Minibinder variants against a Stenotrophomonas fimbrial protein

The target was a fimbrial protein from Stenotrophomonas.

Target sequence: MHPIRHGLCAALVFAAASLVSPAQAQSVTFNLTGEVLPGVCQFTVNNVDLGSYVATQFTGAFNGAWVNVPVQVTRCDPLITKIALRVSGLADASKTTYFRGLTGVGVELQQGIAPNTPIVPAGTTLSYTTAAGTYMLRARMAQTAATVAAGKFSAPVTITLSYN

Starting binder: MRYVHVLFNYDADDAEQRREGRAEVRKQIRELEAAGLRLRRLRRWRTRSRDGTEFINVLMVFEERQ

This is the structural model for those sequences.
């Protein structure tokens, strides 16, 4: 996972520069999509915008608001009664239990319902005793270092769906 | 017969994300084949988000070996 497009990257203010990077705004898109294969289940996850925050909000321990990330599983083969979702990705350099975003800013991911089990980049398996359904996750931008980079990023996340 | 689906995407216009996305494909194939599965299908398609970002989506389907 990498810092997102540099269209909003650091350009310093006013002097000769006609374009100023909004160093005070950071935006994360958390993107997941799905495709159907015959004889298994369909699943769909849409991209999620984690919001925008100004850099001055990152005072050392700042976290953004939680955003729901629904994982929709449908049209399962009738013999499939249980599923497992394994979620993984690249880790933040400072806090390896958070997904990588920008320098100093990661993504915290959890199950979206109680008990809100943490989901970590090294891999977390969530097991369900149902097949079809909406499986809620939640994500937020989270500060991981004292100094943060300004910019826009997406946090790619790998979902592995298995049937047992 | 057991199946495993692997799904992720990456920013099509970001060179580092393209490199990491291709590396993720190789990593998943390596790890799942070592676990006794065989790659049956690999699909890629593009989507565009509301802010104009183009993503490459990757779906891999693995099947348990007989």
């Amino acid at each position: 996972m990498h810092p997102i497009r540099h269209g909003l990257c650091a350009a310093l203010v006013f002097a000769a520069a006609s374009l100023v990077s909004p160093a005070q705004a950071q935006s994360v898109t958390f993107n997941l999509t799905g495709e159907v294969l015959p004889g298994v289940c369909q699943f769909t996850v849409n991209n999620v915008d984690l919001g925008s925050y100004v850099a001055t909000q990152f005072t050392g321990a700042f976290n953004g608001a939680w955003v729901n990330v629904p994982v929709q599983v449908t049209r399962c083969d009738p013999l499939i009664t249980k599923i497992a979702l394994r979620v993984s990705g690249l880790a933040d350099a400072s806090k390896t239990t958070y997904f990588r975003g920008l320098t100093g800013v990661g993504v915290e991911l959890q199950q979206g319902i109680a008990p809100n089990t943490p989901i970590v980049p090294a891999g977390t398996t969530l097991s369900y005793t149902t097949a079809a359904g909406t499986y809620m996750l939640r994500a937020r931008m989270a500060q991981t270092a004292a100094t943060v980079a300004a910019g826009k990023f997406s946090a790619p996340v790998t979902i592995t769906l298995s049937y047992n | 017969m057991r199946y495993v689906h692997v799904l992720f995407n990456y920013d099509a216009d970001d060179a580092e994300q393209r490199r990491e996305g291709r590396a993720e494909v190789r990593k998943q194939i390596r790890e799942l084949e070592a676990a006794g599965l065989r790659l049956r299908r690999l699909r890629r398609w593009r989507t565009r988000s509301r802010d104009g970002t183009e993503f490459i989506n990757v779906l891999m389907v693995f099947e348990e070996r007989q």

All structures and binding outcomes here were predicted by computation, and none came from an assay.

1. For p.Tyr3Arg + p.Glu16Ala, the predicted binding verdict was strongly favorable. On the binder's first strand, Arg3 kept tyrosine's packing against target Val40 and Tyr163, while adding hydrogen bonds to the backbone of Pro38 and Gly39 and backbone pairing with Tyr163. Arginine's long stem and polar tip suit that combination. Binder position 16, in the helix, made no steady contact either way, so Arg3 probably drove the gain. Both mutations were carried forward.

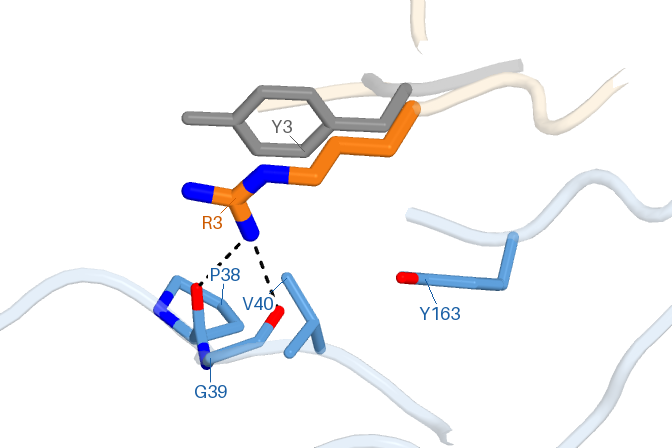
Binder p.Tyr3Arg beside target Pro38, Gly39, Val40 and Tyr163, with the old side chain gray, the new one orange and target residues blue. These views use one predicted model apiece and draw its polar contacts as dashes; a bond that most other predictions lack is treated as absent in the text.

2. Taken together, p.His5Met + p.Leu7Gln appeared to disfavor binding heavily in the prediction. Both first-strand positions kept their backbone pairing, but Met5 lost histidine's packing and hydrogen bond with target Tyr163. Gln7 reached target Thr33 and gave up Val45, placing a polar amide against Phe43. Strand pairing alone seemed insufficient without suitable side chains.

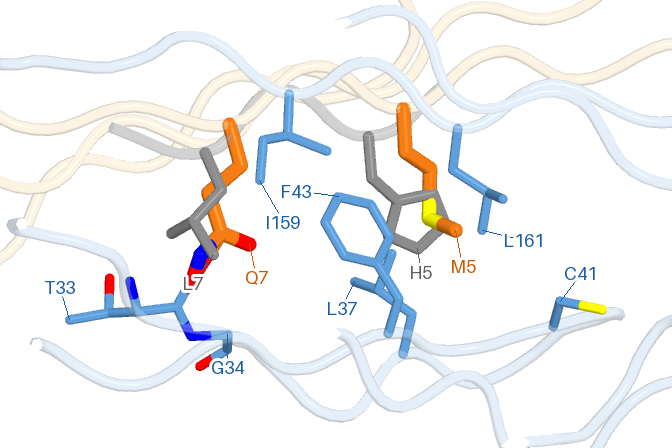
Binder p.His5Met + p.Leu7Gln with target Thr33, Phe43, Ile159 and Leu161.

3. The predicted consequence of p.Val6Glu + p.Leu7Lys was greatly weakened binding. Binder Val6 had grazed target Thr158 to Thr160, and Leu7 had packed against Phe43 and Val45. The variant could not be placed reliably on the target, perhaps because lysine brought a charge to that hydrophobic patch.

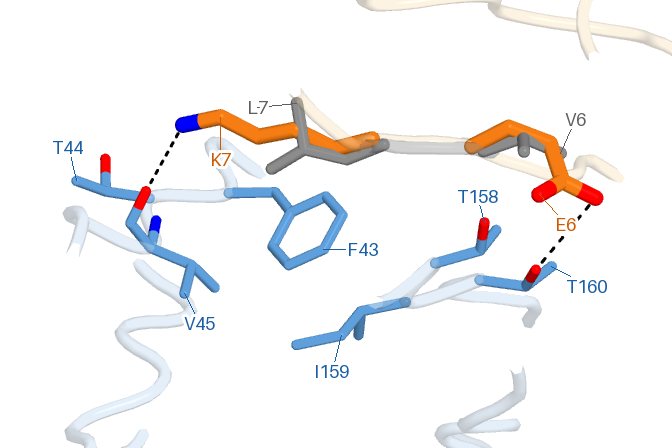
Binder p.Val6Glu + p.Leu7Lys near target Phe43, Val45 and Thr158 to Thr160.

4. With p.Arg3Tyr + p.Leu7Trp + p.Gln28His, predicted affinity fell far below that of the best design so far. No dependable binding arrangement emerged. Two well-connected strand residues of the binder, Arg3 and Leu7, had been replaced at once, and they were likelier causes than helix residue Gln28, which had only brushed target Thr158.

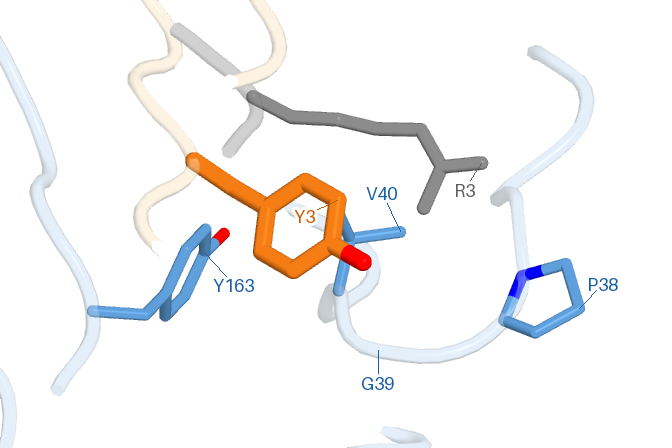
Binder p.Arg3Tyr with target Pro38, Gly39, Val40 and Tyr163.

5. For p.Asn9Pro + p.Gln17Glu + p.Phe55Val, the computed verdict was strongly unfavorable. Binder Asn9 had hydrogen-bonded to target Asn47, Gln17 had engaged Ser154 and Pro156, and third-strand Phe55 had rested on Ser154. The new complex was too uncertain to interpret. Proline lacks a backbone NH and may have disturbed the first strand, though any of the mutations could have contributed.

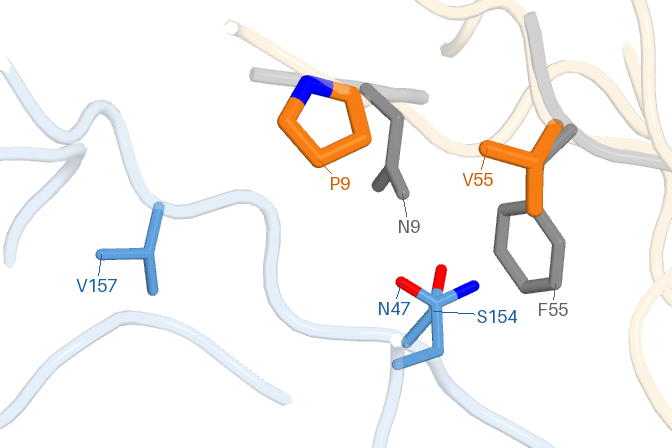
Binder p.Asn9Pro + p.Phe55Val, laid onto the earlier design's pose, near target Asn47, Ser154 and Val157.

6. As a set, p.Gln17Arg + p.Leu32Gln + p.Val61Asn appeared to favor binding in the model. From the binder's helix, Arg17 kept glutamine's contacts with target Pro156 and the Ser154 backbone, and traded a bond to the Ser154 side chain for one to the Gly101 backbone. Its length plausibly let it bridge the two target loops. Binder Gln32 just reached target Thr160, and Asn61 made no steady contact. All three were carried forward.

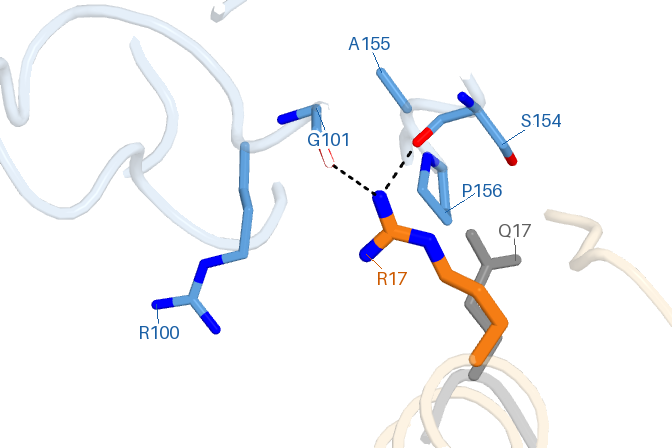
Binder p.Gln17Arg with target Arg100, Gly101, Ser154 and Pro156.

7. The modelled consequence of p.Arg3Gln + p.Leu7Phe + p.Phe55Ile was much weaker binding. Binder Gln3 retained only the packing on target Val40, losing arginine's hydrogen bonds. Phe7 still met target Phe43 but not Val45, suggesting that a flat ring fitted less well than branched leucine. Ile55 lost phenylalanine's light touch on target Asn47 and Ser154.

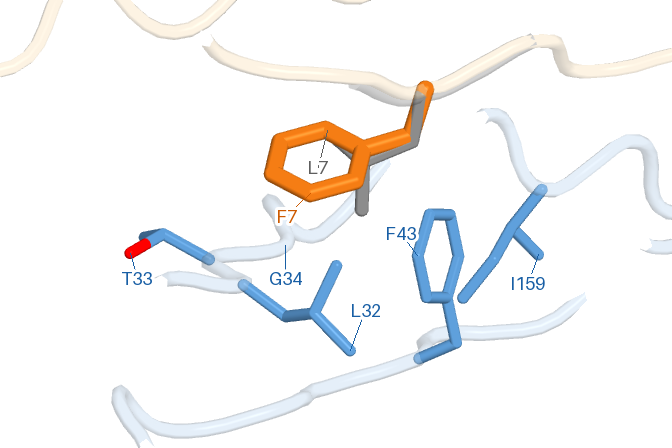
Binder p.Leu7Phe, with the old binder laid onto the new pose, near target Leu32, Thr33, Phe43 and Ile159.

8. In variant p.His5Arg + p.Leu7Tyr + p.Glu20Leu, predicted affinity dropped sharply relative to the best design so far. Binder Arg5 bonded to the target Cys41 backbone but stopped packing on Phe43 and Leu161, while Tyr7 kept only its backbone pairing. Neither now covered target Phe43, a likely cost. In the binder's helix, Leu20 still touched target Leu90 but could not keep glutamate's salt bridge to Arg100.

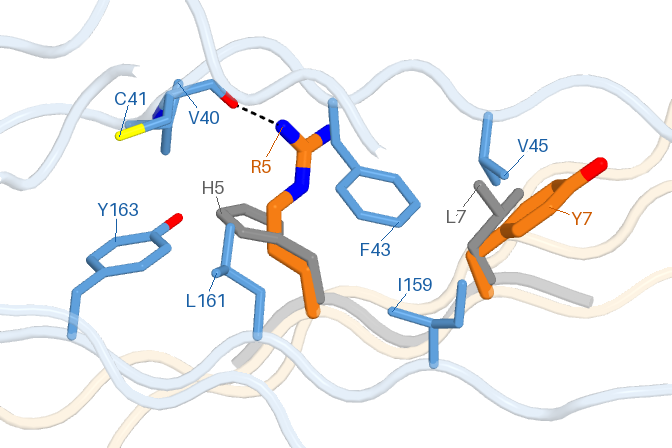
Binder p.His5Arg + p.Leu7Tyr with target Cys41, Phe43, Val45, Leu161 and Tyr163.

9. For p.Arg3Leu + p.Arg17Thr + p.Arg41Lys, the predicted verdict was unfavorable. Binder Leu3 packed on target Pro38, Val40 and Tyr163 but had no polar tip for the loop backbone. The short Thr17 lost all of arginine's steady contacts, and second-strand Lys41 lost a marginal one with the target's N-terminus. The binder shifted, and packing at position 3 apparently could not cover the lost hydrogen bonds.

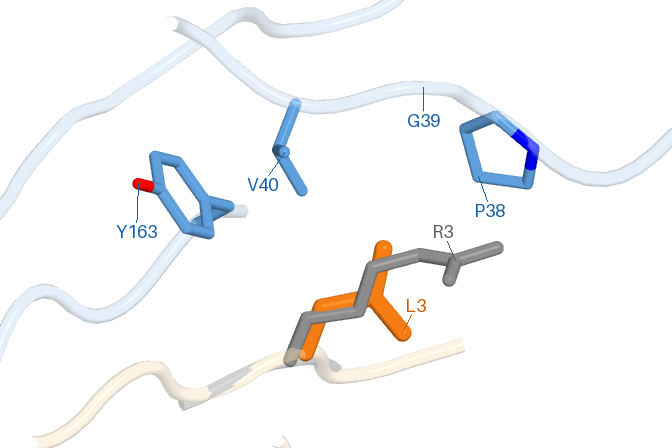
Binder p.Arg3Leu, with the old binder laid onto the new pose, beside target Pro38, Gly39, Val40 and Tyr163.

10. Taken together, p.Arg3Tyr + p.Arg17Gln + p.Asn61Leu appeared to disfavor binding in the prediction. Binder Tyr3 lay against target Pro38 to Val40 without arginine's hydrogen bonds, and Gln17 no longer reached Gly101. The binder moved, and Leu61 picked up packing on target Leu37. As in variant 9, both arginines were removed together, so their contributions could not be separated.

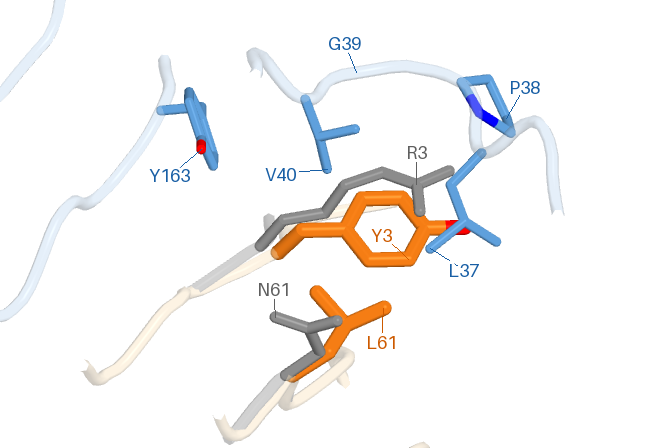
Binder p.Arg3Tyr + p.Asn61Leu with target Leu37 to Val40 and Tyr163.

11. The computed consequence of p.Val4Ile + p.Phe8Met + p.Glu24Leu was greatly weakened binding. Binder Ile4 and Met8 preserved the first strand's packing on target Ser162 and Thr158. In the helix, Leu24 exchanged glutamate's hydrogen bond to target Thr158 for packing on Leu90. Binder Arg17 also lost target Gly101 and Pro156 and lay near the like-charged Arg100, so the cost may have come from an unsettled helix.

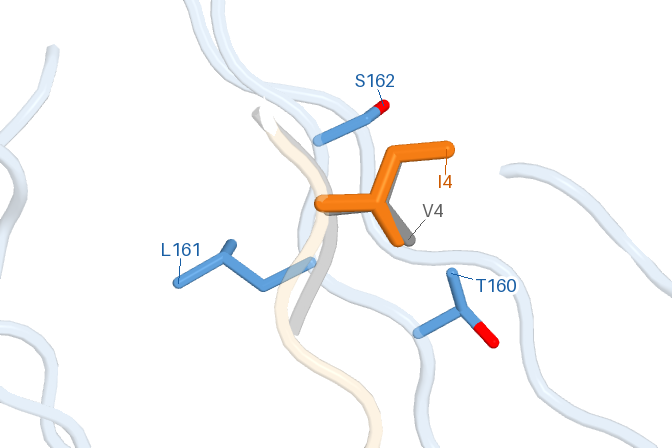
Binder p.Val4Ile with target Thr160, Leu161 and Ser162.

12. With p.Glu24Lys + p.Phe55Tyr, predicted affinity was far lower than for the best design so far. Binder Lys24 still hydrogen-bonded to target Thr158, and Tyr55 gained a bond to Ser154. However, the binder shifted and its Arg17 let go of the target's Gly101 and Ser154 backbone. That indirect loss may have outweighed the reasonable local contacts.

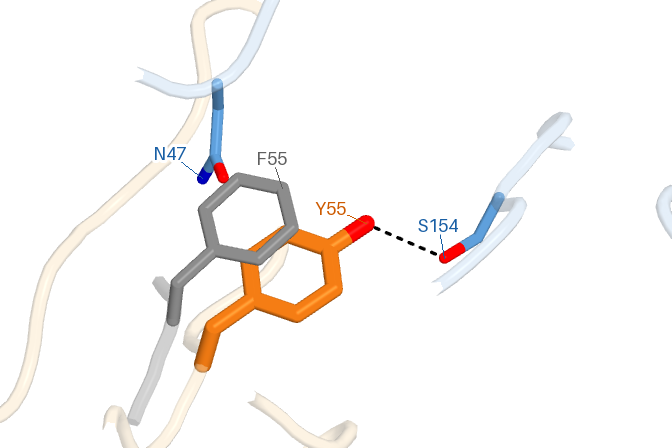
Binder p.Phe55Tyr with target Asn47 and Ser154.

13. For p.Leu37Ala + p.Arg38Glu + p.Leu42Ile, the predicted verdict was essentially neutral. These positions on the binder's second strand had no steady target contact before or after, which probably explained the tolerance, although the binder's placement changed. The mutations were not kept.

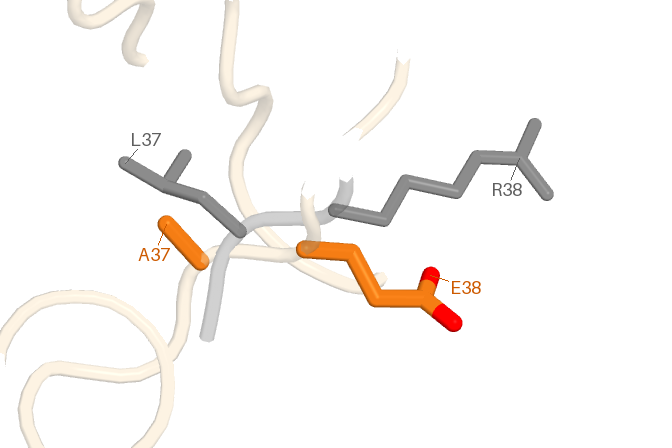
Binder p.Leu37Ala + p.Arg38Glu, with no target residue close enough to be drawn.

14. In combination, p.Arg2Ile + p.Arg3Ala + p.Asp11Ser appeared to disfavor binding strongly in the model. No credible complex was obtained. Binder Arg2 had only skimmed target Tyr163 and Asn164, as had Asp11 at Ser154. The likeliest cause was binder Ala3, too small to reproduce arginine's packing or side-chain hydrogen bonds.

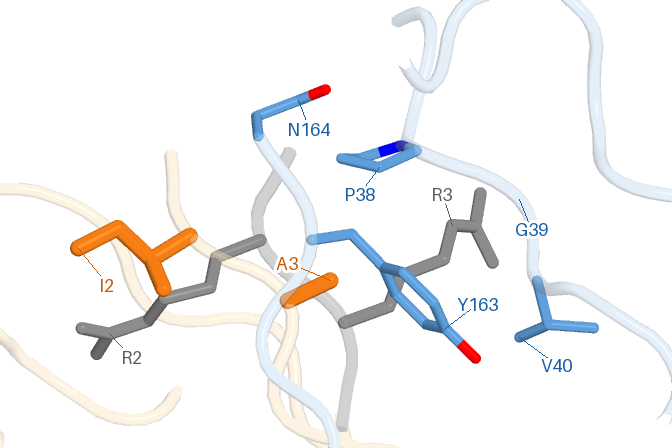
Binder p.Arg2Ile + p.Arg3Ala near target Pro38 to Val40, Tyr163 and Asn164.

15. The predicted consequence of p.Asn9His + p.Phe55Ser was weakened binding. Binder His9 kept the hydrogen bond to target Asn47, packed against it and added a bond to the Val45 backbone. Ser55 also bonded to target Asn47, where phenylalanine had been only in loose contact. These added contacts did not explain the decline.

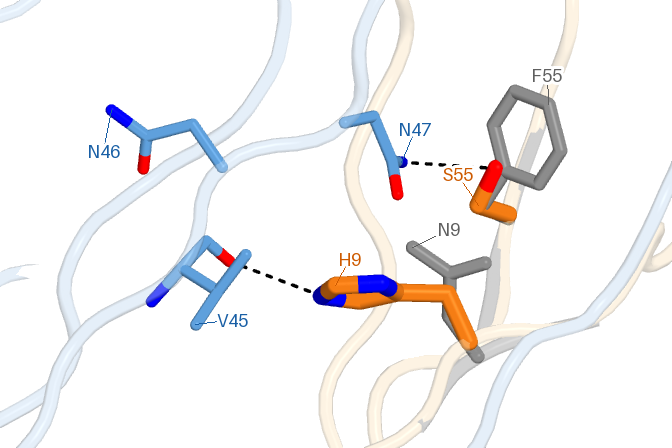
Binder p.Asn9His + p.Phe55Ser, with the old binder laid onto the new pose, beside target Val45, Asn46 and Asn47.

16. In variant p.Val6Ile + p.Glu20Arg + p.Phe55Gln, computed affinity fell well below that of the best design so far, a large loss. Binder Ile6 packed on target Thr160 as valine had, and Gln55 remained peripheral. Arg20 lost glutamate's contacts with target Leu90 and Arg100, plausibly through repulsion from the latter. The binder shifted, and its Arg17 lost its hold on target Pro156 and the Ser154 backbone.

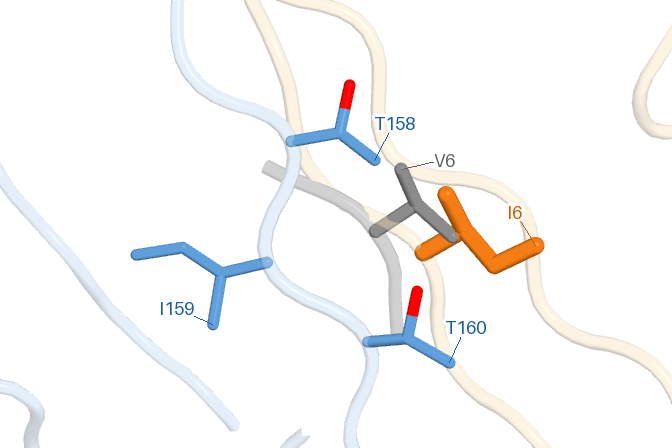
Binder p.Val6Ile with target Thr158, Ile159 and Thr160.

17. For p.Val4Glu + p.Leu7Trp + p.Leu59Arg, the predicted verdict was strongly unfavorable. Binder Glu4 added a hydrogen bond to target Ser162 and packing on Thr160. Trp7 met target Phe43 but missed Val45, and third-strand Arg59 lost leucine's slight contact with Phe43. A poorer fit at this hydrophobic patch was again a likely contributor.

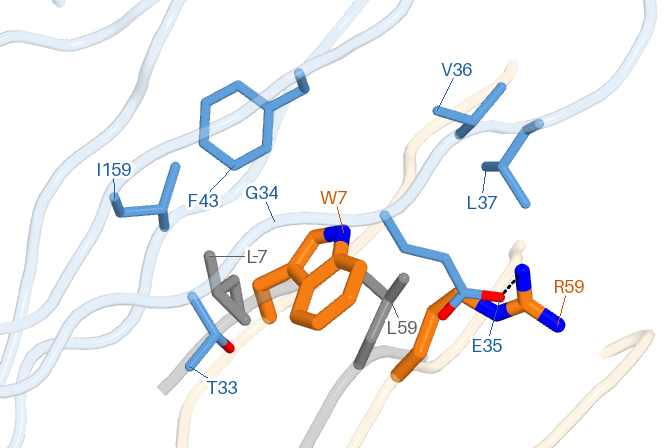
Binder p.Leu7Trp + p.Leu59Arg near target Thr33 to Leu37, Phe43 and Ile159.

18. Taken together, p.Ala16Glu + p.Glu20Phe + p.Arg41Glu appeared to favor binding in the prediction. Binder Phe20 gave up the salt bridge to target Arg100 and spread its packing from Leu90 to Gly89 and Pro156. One helical turn away, the restored Glu16 took over that bridge, a replacement that variants 8 and 16 had lacked. Binder Arg17 gained contacts with target Leu90 and the Arg100 backbone, while Glu41 made no steady contact. The helix mutations probably worked as a pair, and all three changes were kept.

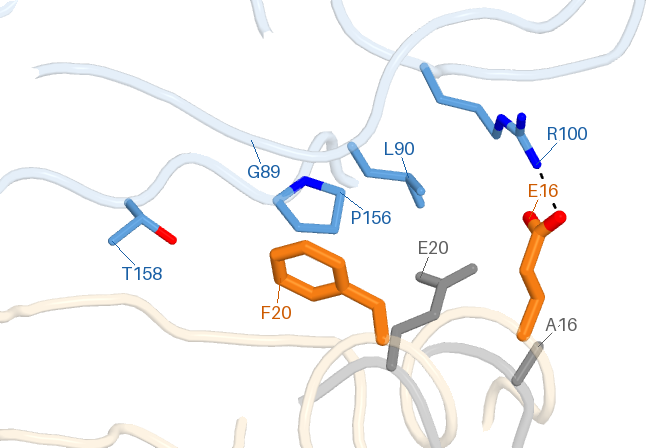
Binder p.Ala16Glu + p.Glu20Phe with target Gly89, Leu90, Arg100, Pro156 and Thr158.

Variant 18 was the best design overall, with a confidently modelled interface and much better predicted binding than the start. Its net changes were p.Tyr3Arg + p.Gln17Arg + p.Glu20Phe + p.Leu32Gln + p.Arg41Glu + p.Val61Asn.

Final binder: MRRVHVLFNYDADDAERRRFGRAEVRKQIREQEAAGLRLRELRRWRTRSRDGTEFINVLMNFEERQ

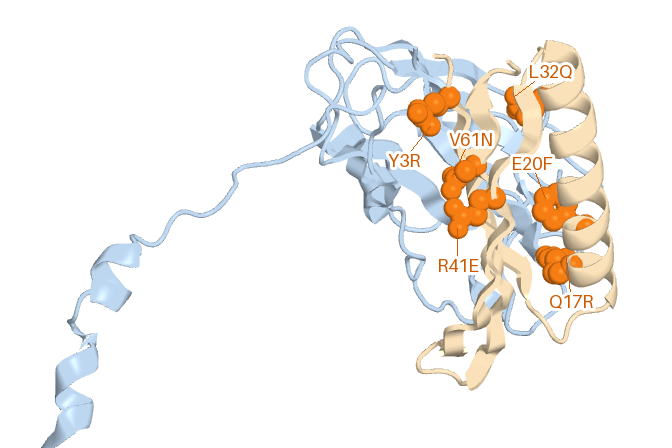
The whole final complex, with the target pale blue, the binder pale orange and side chains that differ from the start as orange spheres.

The predictions favored a binder strand paired with target Ile159, Leu161 and Tyr163, though mutations always came in groups and single-position preferences remained inferences. Binder position 3 did best with arginine, which packed on target Val40 and Tyr163 while bonding to the Gly39 backbone. Position 5 suited histidine, which combined packing on target Phe43 and Leu161 with a hydrogen bond to Tyr163. Position 7 suited leucine against target Phe43 and Val45, and every variant with a polar, charged or aromatic replacement fared far worse. Binder Val4, Val6 and Phe8 covered target Ser162, Thr160 and Thr158, with Asn9 bonding to Asn47.

On the binder's helix, the predictions favored an acid at 16 for target Arg100, arginine at 17 for the backbone of Arg100, Gly101 and Ser154, an aromatic ring at 20 over Gly89, Leu90 and Pro156, and glutamate at 24 for Thr158. Binder Asp51 and Phe55 completed the interface at target Lys152 and Ser154. The changes to avoid were shortening either interface arginine, putting proline in the paired strand, and leaving target Arg100 without an acidic partner or facing a positive charge at binder position 20. Extra hydrogen bonds at the rim did not by themselves signal better predicted binding.